# Reading an Antibody Interface, One Swap at a Time

How does an antibody hold a surface that offers several kinds of chemistry at once? This site has acidic side chains that call for positive charge, glycine-rich loops whose exposed backbone calls for hydrogen bonds, and small greasy or aromatic patches that call for snug contact. A side chain that suits one patch may clash with the next, only a few residues away.

The target is an SMI1/KNR4 family protein from Actinomycetes; the sequence shown may be one domain of it. The binder is an antibody Fv, with one heavy and one light variable domain. Everything below, structures and outcomes alike, is computed; nothing has been measured in a laboratory. Residues are numbered sequentially along each chain as shown.

Target: MVPAGLPAALAVVGGERDGLLTATGVHLYASRDIPERNATYEGARYAPGFVLVGDDSGGLGFLVRADDPASPVFSSDLGDLDPAGFLPVAADLSSWAAALDSARAK

Starting design, the first parent sequence: VH: EVQLVQSGPEVKKPGASIKVSCRASGYRFKKNAITWVRQAPGQGLEWMGWIDPKDGDTNSAQKFQGRVTMTTDTSTSTAYMEVRSLRSDDTAVYYCARSFKTRHGLQNLRYWGQGTLVTVSS VL: DIVMTQSPLSLPVTLGQPASISCRSSRGLLYDEGLTRLNWFQQRPGQSPRRLIHNAAFLASGVPDRFSGSGSRTDFTLKISRVEAEDVGVYYCMQLLEIPGTFGQGTKVEIK

Predicted structure:
Amino acid sequence: MVPAGLPAALAVVGGERDGLLTATGVHLYASRDIPERNATYEGARYAPGFVLVGDDSGGLGFLVRADDPASPVFSSDLGDLDPAGFLPVAADLSSWAAALDSARAK
Amino acid sequence: EVQLVQSGPEVKKPGASIKVSCRASGYRFKKNAITWVRQAPGQGLEWMGWIDPKDGDTNSAQKFQGRVTMTTDTSTSTAYMEVRSLRSDDTAVYYCARSFKTRHGLQNLRYWGQGTLVTVSS
Amino acid sequence: DIVMTQSPLSLPVTLGQPASISCRSSRGLLYDEGLTRLNWFQQRPGQSPRRLIHNAAFLASGVPDRFSGSGSRTDFTLKISRVEAEDVGVYYCMQLLEIPGTFGQGTKVEIK
């Protein structure tokens, strides 16, 4: 159930922040939307211990470990979330979010 | 690796029916929809409809309503598309593609089957 | 239904030269959060369609960066910066804003 994991998910993303969309289609979810997105893609069921924090608008999702502020950002197929298939795409959420902010679509 | 493998080519007479299969592997079948697209020889791509294996929910283009039935068998991870009352202008390659259904429509058409040629001739 | 109109329908090109394909929709394709529900597909001879561009401008995984997409609302463009022999085929734009999804007529790219 998504409500049980909400406070921990918000802690991972560093509190409230607005969403971002880059010119290349990478979408960082607003903090307020993260619980709904994780419920929609059943992240707690198929990727336990991870939080879905974004997507590429084309079927690729981006995740971090729920209990690790230093977690890399991983990518996975949204239609088949599976930790065995995760690929690292950034060293941590903070640096990834900063890069996305500087690449925002207008 | 995601694969969609379709049934082989078929020749039918007008008035007959055809059922094309699309066997999926490499992903959780019930988590994704299957979209059907056809292409008449020398022509462009034409959307037919989609089916969600989770609940059997479907949608088809109005042109095909009443003649097309889409089904799935989750035990074999296979989608089916049946066209009844075939006409010569139903001659086409029929494709299945994996799609990701949301409340806002379909996304992802990233993975396609190899296509199934159906020829309707007298 | 949203009508998708491509031009040109036939595009002979010289290897190494740029190519440009236009697509126009009968309604704006802007969706929630600034996303545009426009895709581009490539179909090489005898093959299934392959997604090149999603959401108007976003390059699909594994697609060479000589491909790019641009445009907004109703007017969209697919560009190939330098055409290679493997780029021969038919290119389709497709909207996924509304069901039924709809395709442009296709643009056949061939080497002259």
């Amino acid at each position: 159930m998504v409500p049980a994991g909400l406070p921990a998910a918000l802690a991972v993303v560093g509190g409230e922040r607005d969403g971002l969309l880059t010119a290349t289609g990478v979408h960082l979810y607003a903090s307020r939307d993260i619980p709904e997105r994780n419920a929609t893609y059943e992240g707690a069921r198929y990727a336990p211990g991870f939080v879905l924090v974004g997507d590429d608008s084309g079927g690729l999702g981006f995740l971090v470990r729920a209990d690790d502020p230093a977690s890399p950002v991983f990518s996975s197929d949204l239609g088949d979330l599976d930790p065995a298939g995760f690929l690292p795409v950034a060293a941590d959420l903070s640096s990834w979010a900063a890069a996305l902010d500087s690449a925002r679509a207008k | 690796e995601v694969q969609l493998v379709q049934s082989g080519p078929e020749v039918k007479k007008p008035g007959a029916s055809i059922k094309v299969s699309c066997r999926a592997s490499g992903y959780r079948f019930k988590k994704n929809a299957i979209t059907w697209v056809r292409q008449a020889p020398g022509q462009g791509l034409e959307w037919m409809g989609w089916i969600d294996p989770k609940d059997g929910d479907t949608n088809s283009a109005q042109k095909f309503q009443g003649r097309v039935t889409m089904t799935t068998d989750t035990s074999t991870s296979t989608a089916y598309m049946e066209v009844r009352s075939l006409r010569s202008d139903d001659t086409a390659v029929y494709y299945c593609a994996r799609s990701f259904k949301t409340r806002h429509g379909l996304q992802n058409l990233r993975y396609w089957g190899q296509g199934t040629l159906v020829t309707v001739s007298s | 239904d949203i009508v998708m109109t491509q031009s040109p329908l036939s595009l002979p090109v010289t290897l190494g030269q740029p190519a440009s394909i236009s697509c126009r929709s009968s309604r704006g394709l802007l969706y929630d959060e600034g996303l545009t529900r426009l895709n581009w597909f490539q179909q090489r001879p005898g093959q299934s369609p392959r997604r090149l561009i999603h959401n108007a401008a976003f390059l699909a995984s594994g697609v060479p960066d000589r491909f790019s997409g641009s445009g907004s609302r109703t007017d969209f463009t697919l560009k190939i910066s330098r055409v290679e022999a493997e780029d021969v085929g038919v290119y389709y734009c497709m909207q996924l804003l509304e069901i039924p999804g709809t395709f442009g007529q296709g643009t056949k790219v061939e080497i002259k």

Each variant is compared with the parent sequence of the moment. If its swaps are kept, it becomes the next parent.

## 1. Light E33→D with light F58→L

Do light E33→D, in CDR-L1, and light F58→L, in CDR-L2, together make the binder–target association less stable?

Result: No, stability is predicted to be about the same, and the parent sequence stays as it was. In the parent, light E33 hydrogen-bonds to target H27 and forms a salt bridge with target R37, though it also sits near the like-charged D33. The shorter aspartate keeps only a faint contact with target L21. Light F58 rests against target A23, T24, G25 and S57, while leucine touches T24, V26 and D56. The whole pose shifts, so the flat outcome can't be assigned to either swap. Leucine does remain greasy, which may help it find a substitute footing.

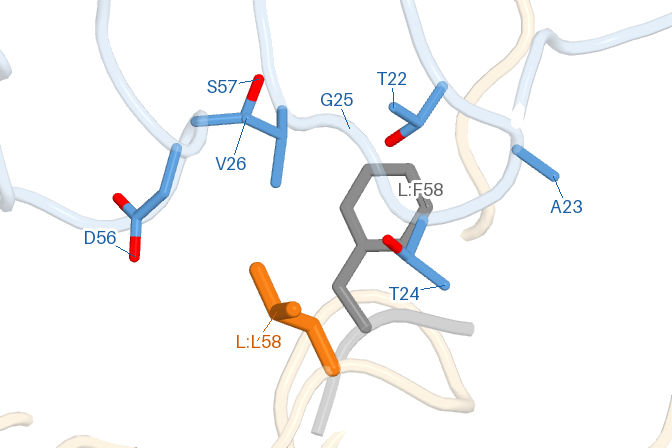
Light F58→L with target residues T24, V26, D56 and S57; the old side chain is gray, the new one orange and the target's residues blue. Here and below, any dashes link polar atoms that lie close in one sampled model; the description keeps to bonds found in a majority of the models.

## 2. Heavy K54→T with light F58→L

With respect to the target, is the variant carrying heavy K54→T, in CDR-H2, and light F58→L predicted to be an improvement on the parent sequence?

Result: No, it is predicted to be roughly equal, and the parent sequence is unchanged. Heavy K54 has only a slight contact with target E42, and threonine has no steady one. Since there is little to lose at this position, a flat result is unsurprising. Leucine 58 again meets T24, V26 and D56. Around it, light N55 trades a hydrogen bond to the backbone of target S57 for one to the backbone of T24, and light H54 now bonds to the backbone of D56.

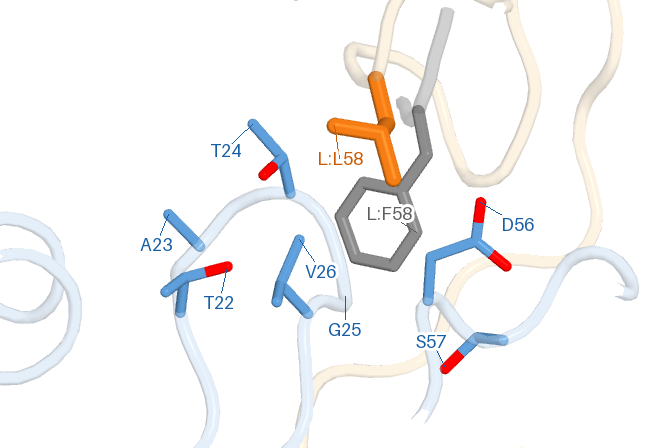
Light F58→L with target residues T24, V26, D56 and S57.

## 3. Heavy K31→R

Evaluate how heavy K31→R, in CDR-H1, affects this binder compared with the parent sequence.

Result: It probably outperforms the parent, by the prediction, so K31→R is carried forward. Lysine 31 lies against target Y46. Arginine keeps that contact and adds a hydrogen bond from its side chain to the backbone of target Y41. Both residues are positively charged, so charge alone doesn't separate them. The likelier reason is that arginine's larger polar group can form more hydrogen bonds.

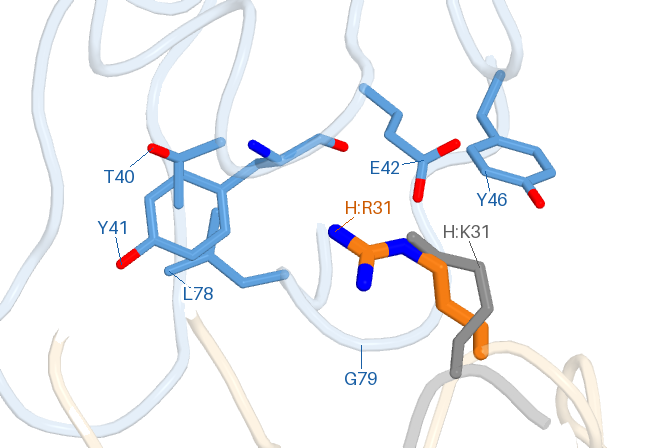
Heavy K31→R with target residues Y41 and Y46.

## 4. Heavy R31→N with light F58→L

How do heavy R31→N and light F58→L, made together, change affinity for the target?

Result: They probably lower it, according to the model, so the parent sequence keeps R31 and F58. Asparagine is short and uncharged. It loses the hydrogen bond to the backbone of target Y41 and has only weak contact with E42 and Y46. Leucine 58 touches T24 and D56, and light N55 gives up its bond to the backbone of S57. The shorter reach at position 31 is a plausible cause, but the two swaps came together and neither can be blamed alone.

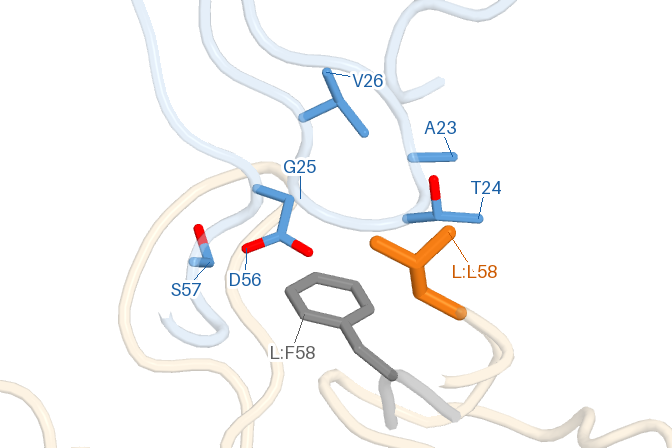
Light F58→L with target residues T24, D56 and S57.

## 5. Heavy T102→Y

In a hypothetical where the parent sequence acquires heavy T102→Y, in CDR-H3, which direction would binding move?

Result: Probably nowhere; the prediction stays flat, and T102 remains. Threonine already lies against target T40 and Y41. Tyrosine keeps both contacts and adds a hydrogen bond to target E42. Elsewhere, light D32 gains a salt bridge with target R37, but heavy K54 comes close to the like-charged R45. The contacts don't explain why these additions bring no benefit. A longer contact list need not mean a better design.

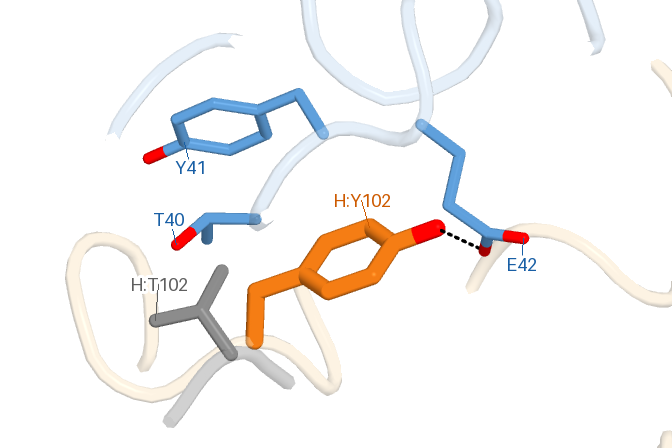
Heavy T102→Y with target residues T40, Y41 and E42.

## 6. Heavy Y27→P with light F58→M

Estimate whether heavy Y27→P, in CDR-H1, together with light F58→M, improves, impairs or maintains binding.

Result: The pair likely maintains binding, as modelled, and the parent sequence stands. Heavy Y27 touches target D80, and proline has no steady target contact. Yet heavy V2 and heavy R28 both move against D80, so neighbors may cover the loss. Methionine 58 rests on T24 and V26. It is flexible and greasy, a fair stand-in for phenylalanine, although light H54 and N55 lose their contacts with S57.

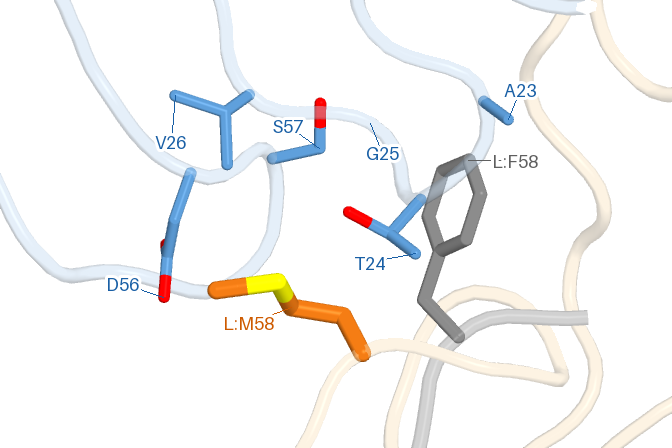
Light F58→M with target residues T24, V26 and S57.

## 7. Heavy N32→R

Does heavy N32→R, in CDR-H1, make the binder–target association less stable?

Result: Yes, the association is predicted to become much less stable, and N32 stays. In the parent, the asparagine side chain hydrogen-bonds to the backbone of target G79 and rests against that glycine. With arginine, the model doesn't settle on a trustworthy bound arrangement, so there are no new contacts to interpret. A likely reason is size: arginine is far bulkier than the asparagine that fits here.

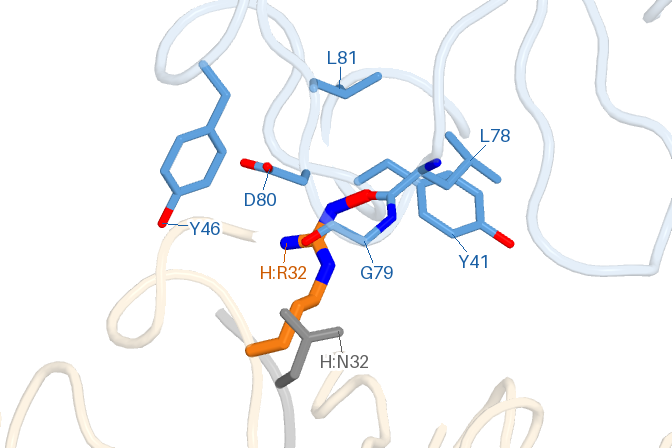
Heavy N32→R with target residues L78, G79, D80 and L81.

## 8. Light F58→E

With respect to the target, would the light F58→E variant be an improvement on the parent sequence?

Result: No, it is predicted to be a step backward, and F58 is retained. Here position 58 is changed alone. Glutamate gives up the greasy contacts with target A23, G25 and S57, keeps T24, and hydrogen-bonds to it. It also places a negative charge close to target D56. That repulsion, added to the loss of a greasy side chain, probably outweighs the new hydrogen bond.

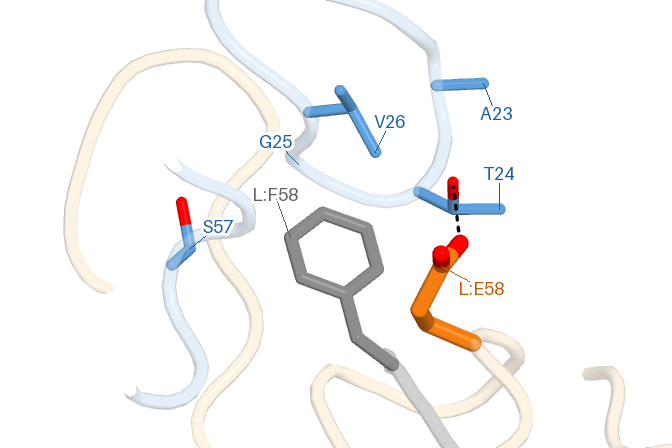
Light F58→E with target residues A23, T24, G25 and S57.

## 9. Heavy R98→P

Evaluate how heavy R98→P, at the start of CDR-H3, affects this binder compared with the parent sequence.

Result: It probably underperforms the parent by a wide margin, on the computed evidence, so R98 stays. Arginine 98 forms a salt bridge with target D77. Proline has no charge with which to replace it, and the model finds no bound arrangement it can trust. Losing the partner of a buried or exposed acid can be costly, and that is the simplest inference here.

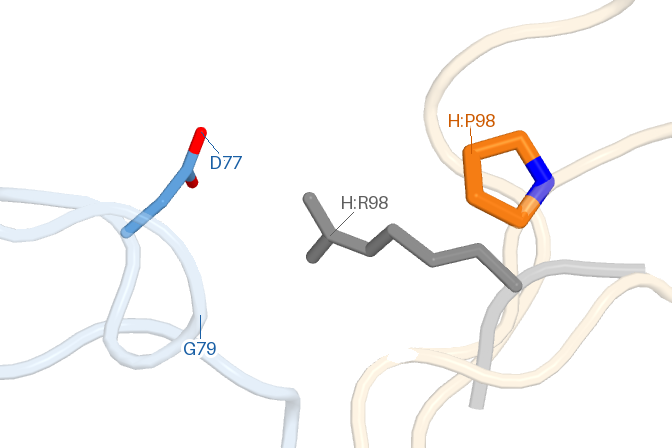
Heavy R98→P with target residues D77 and G79.

## 10. Heavy R98→M with light N55→D

How do heavy R98→M and light N55→D, in CDR-L2, change affinity for the target when made together?

Result: They probably lower it sharply, the model suggests, and the parent sequence keeps both original residues. Methionine is long like arginine but carries no charge to pair with target D77. Light N55 uses its side chain to hydrogen-bond to the backbone of target S57, and aspartate would add a negative charge there. No reliable pose emerges to show what either new residue does. R98→P was damaging by itself, so the loss of arginine is a reasonable suspect, but the part played by N55→D remains unknown.

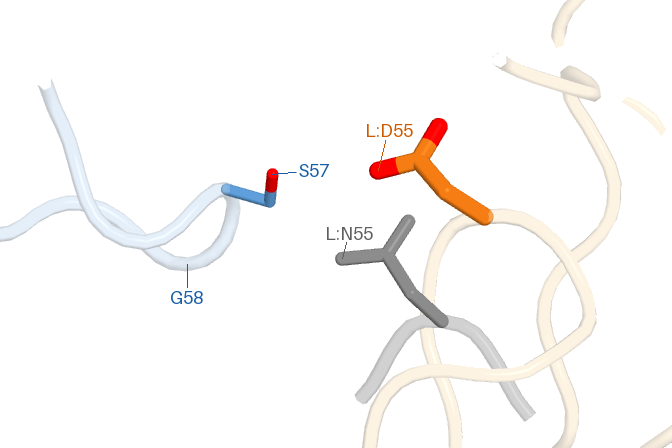
Light N55→D with target residues S57 and G58.

## 11. Heavy G105→Y with light E33→Y

In a hypothetical where the parent sequence acquires heavy G105→Y, in CDR-H3, and light E33→Y, which direction would binding move?

Result: Upward, most likely, as predicted, so both swaps are carried forward. Glycine 105 has no side chain and no steady target contact. Tyrosine there hydrogen-bonds to the backbone of target S57 and G58 and rests against S57, G58 and G59. Light E33, which in this parent only grazes target L21, becomes a tyrosine that touches G19 and hydrogen-bonds to D33 and to the backbone of A30. Two large side chains now fill places that contributed little, which may explain the gain. How it divides between them is unresolved.

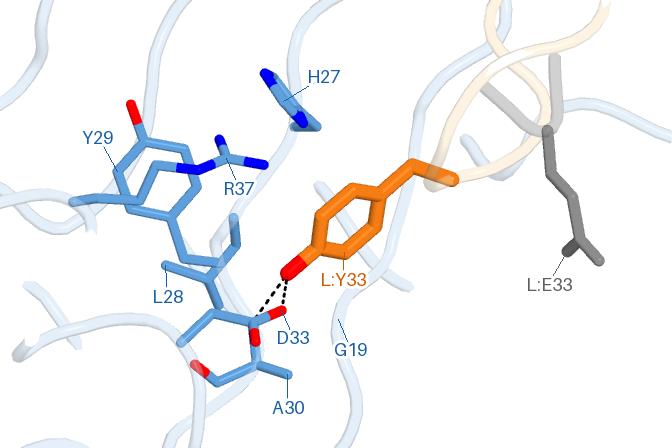
Light E33→Y with target residues G19, H27, A30 and D33.

## 12. Heavy T102→K

Estimate whether heavy T102→K improves, impairs or maintains binding.

Result: It likely maintains binding, in the model's view, and T102 stays. In this parent, threonine touches target T40 and Y41 and hydrogen-bonds to Y41. Lysine keeps the contacts and exchanges that bond for a salt bridge with target E42. Meanwhile heavy Y105 moves from target G58 toward D55. The flat outcome may reflect one polar interaction being traded for another.

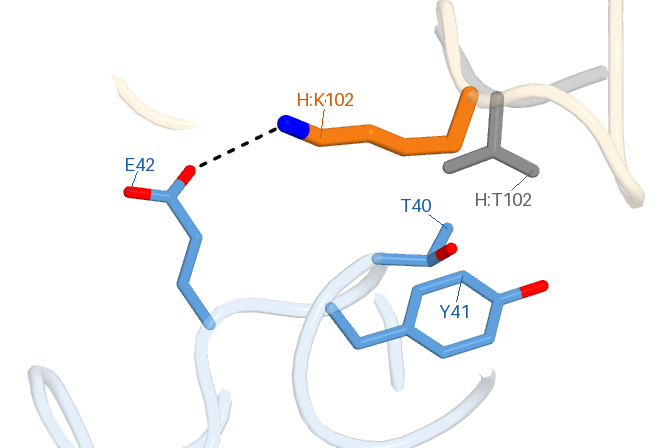
Heavy T102→K with target residues T40, Y41 and E42.

## 13. Heavy R28→T with heavy N108→L

Do heavy R28→T, in CDR-H1, and heavy N108→L, in CDR-H3, together make the association less stable?

Result: No, the association is predicted to become more stable, and both swaps are carried forward. On paper this looks like a poor trade. Arginine 28 forms salt bridges with target D80 and D82 and hydrogen-bonds to the backbone of L81. Threonine keeps the hydrogen bond that residue 28's own backbone makes to D80, and adds one from its side chain. Leucine 108 rests against target G58, where asparagine had bonded to that residue's backbone. The contacts don't explain the gain, and neither swap can claim it alone.

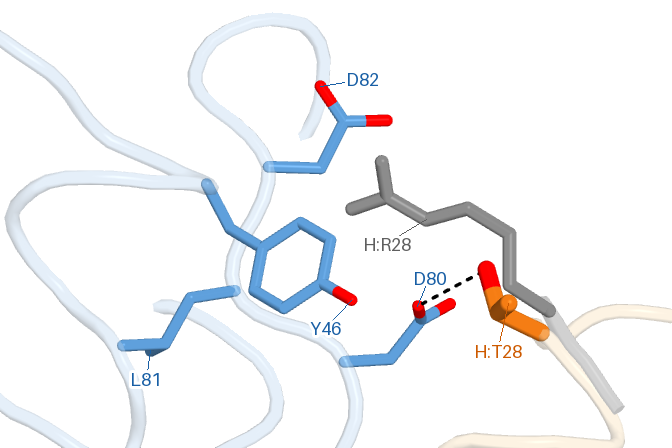
Heavy R28→T with target residues Y46, D80, L81 and D82.

## 14. Heavy R31→Y

With respect to the target, is the heavy R31→Y variant predicted to be an improvement on the parent sequence?

Result: No, it is predicted to be a step backward, so R31 stays. In this parent, arginine 31 forms a salt bridge with target D80, hydrogen-bonds to the backbone of L81 and lies against Y46. Tyrosine still meets Y46 and hydrogen-bonds to R45 and Y46, but it has no positive charge to offer D80. That missing charge is the likeliest reason for the decline.

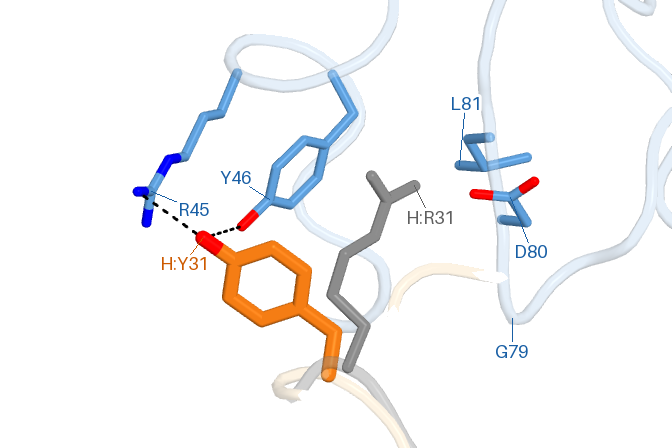
Heavy R31→Y with target residues R45, Y46, D80 and L81.

## 15. Heavy F100→L

Evaluate how heavy F100→L, in CDR-H3, affects this binder compared with the parent sequence.

Result: It probably matches the parent, as computed, and F100 is kept. Phenylalanine touches target Y41, G59, L78 and G79. The smaller leucine holds on to Y41 and L78 but loses the two glycines. Both side chains are greasy, and keeping that character against Y41 and L78 may be enough.

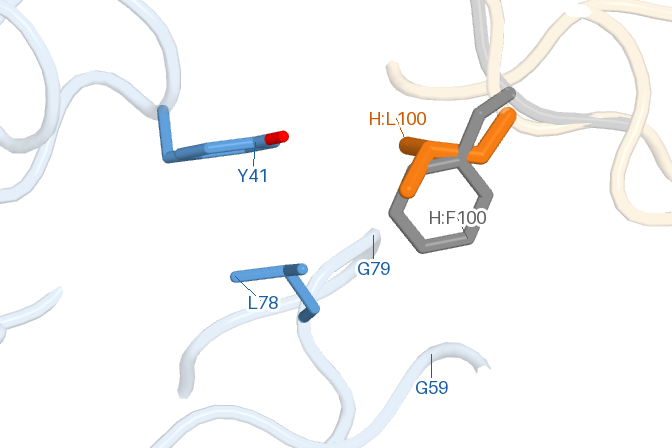
Heavy F100→L with target residues Y41, G59, L78 and G79.

## 16. Heavy Y105→F

How does heavy Y105→F change affinity for the target?

Result: It probably leaves it unchanged, by the prediction, and Y105 stays. The swap removes only a hydroxyl group, and with it the hydrogen bonds to target H27 and D55. The ring still rests against D55, S57 and L78, and now reaches Y41 too. The hydroxyl's bonds therefore seem to add little.

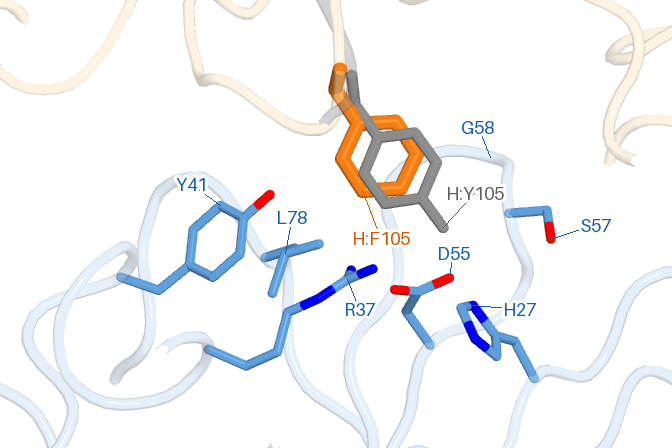
Heavy Y105→F with target residues H27, Y41, D55, S57 and L78.

## 17. Heavy Y105→Q with light Y33→M

In a hypothetical where the parent sequence acquires heavy Y105→Q and light Y33→M, which direction would binding move?

Result: Probably nowhere; the model has it staying flat, and both tyrosines remain. Glutamine 105 touches target Y41 and L78 but loses D55 and S57. Methionine 33 rests on L20 and H27, without tyrosine's hydrogen bonds to D33 and the backbone of A30. Neither ring appears essential when both are replaced, perhaps because each newcomer is still large enough to reach the target. An offset between the two swaps can't be excluded.

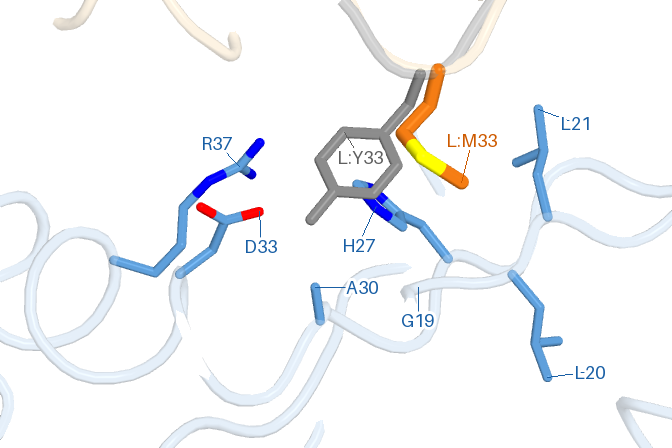
Light Y33→M with target residues G19, L20, H27, A30 and D33.

## 18. Heavy Q107→F

Estimate whether heavy Q107→F, in CDR-H3, improves, impairs or maintains binding.

Result: It likely improves binding, the model predicts, and the swap is carried forward. Curiously, neither glutamine nor phenylalanine has a steady target contact at this position. The changes appear nearby: heavy R103 comes to rest on target E36, while heavy H104 shifts from E36 to T40 and hydrogen-bonds to Y41. The greasy ring may favor a helpful shape of the loop, but the contacts can't confirm that.

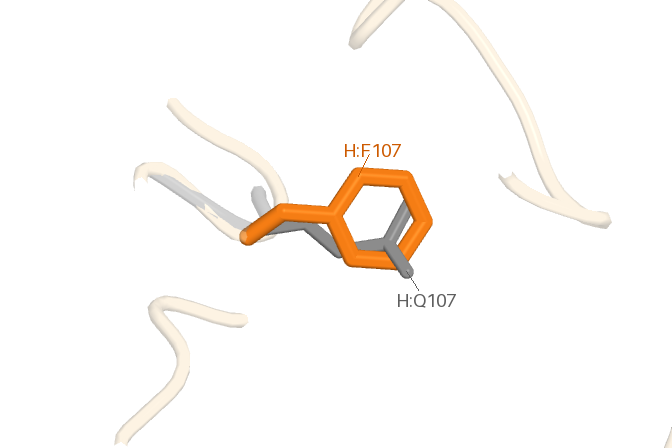
Heavy Q107→F, with no target residue close enough to be drawn.

## The best design

The overall best is the variant that adds heavy Q107→F. Relative to the start, it carries heavy R28→T, K31→R, G105→Y, Q107→F and N108→L, plus light E33→Y. It is predicted to bind far better than the starting design, with a confidently modelled interface.

Final design: VH: EVQLVQSGPEVKKPGASIKVSCRASGYTFKRNAITWVRQAPGQGLEWMGWIDPKDGDTNSAQKFQGRVTMTTDTSTSTAYMEVRSLRSDDTAVYYCARSFKTRHYLFLLRYWGQGTLVTVSS VL: DIVMTQSPLSLPVTLGQPASISCRSSRGLLYDYGLTRLNWFQQRPGQSPRRLIHNAAFLASGVPDRFSGSGSRTDFTLKISRVEAEDVGVYYCMQLLEIPGTFGQGTKVEIK

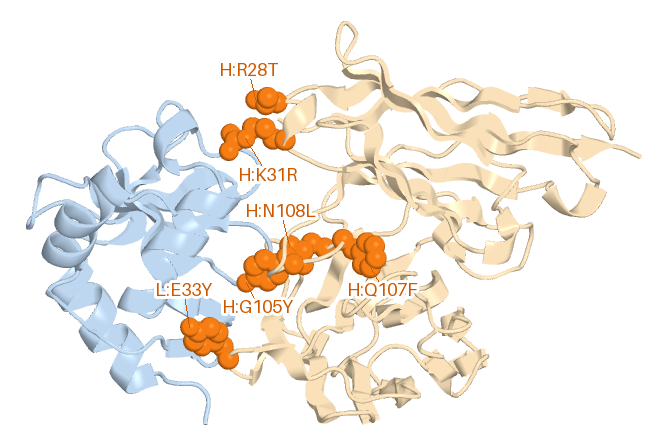
The whole final complex, with the target pale blue, the binder pale orange and the side chains that differ from the start shown as orange spheres.

## What this target wants from a binder

The predictions favor positive charge at two heavy-chain positions. Position 98 should stay arginine, facing target D77: proline alone was very damaging, and methionine failed in company with another swap. Position 31 also favors arginine, which reaches D80, Y46 and nearby backbone. Lysine and tyrosine were each predicted to be weaker, and so was asparagine, though alongside a second change. More charge is not always better, since the pair that removed arginine 28 was predicted to help.

Heavy position 32 favors a compact polar side chain beside target G79, so avoid arginine there. Heavy position 100 wants a greasy residue against Y41 and L78; phenylalanine and leucine look equivalent. Position 102 tolerates threonine, tyrosine or lysine.

Light position 58 also suits a greasy side chain. Leucine and methionine appeared only with other swaps, but glutamate, tested alone near D56, was predicted to hurt. Keep light N55, which bonds to the backbone of S57, as a precaution; its replacement was never isolated.

At heavy 105 and light 33, side chains with some reach seem useful, and tyrosine is a sound choice rather than a proven necessity. Finally, heavy 107 is a reminder to look beyond direct contacts: a residue that doesn't touch the target may still matter to the prediction.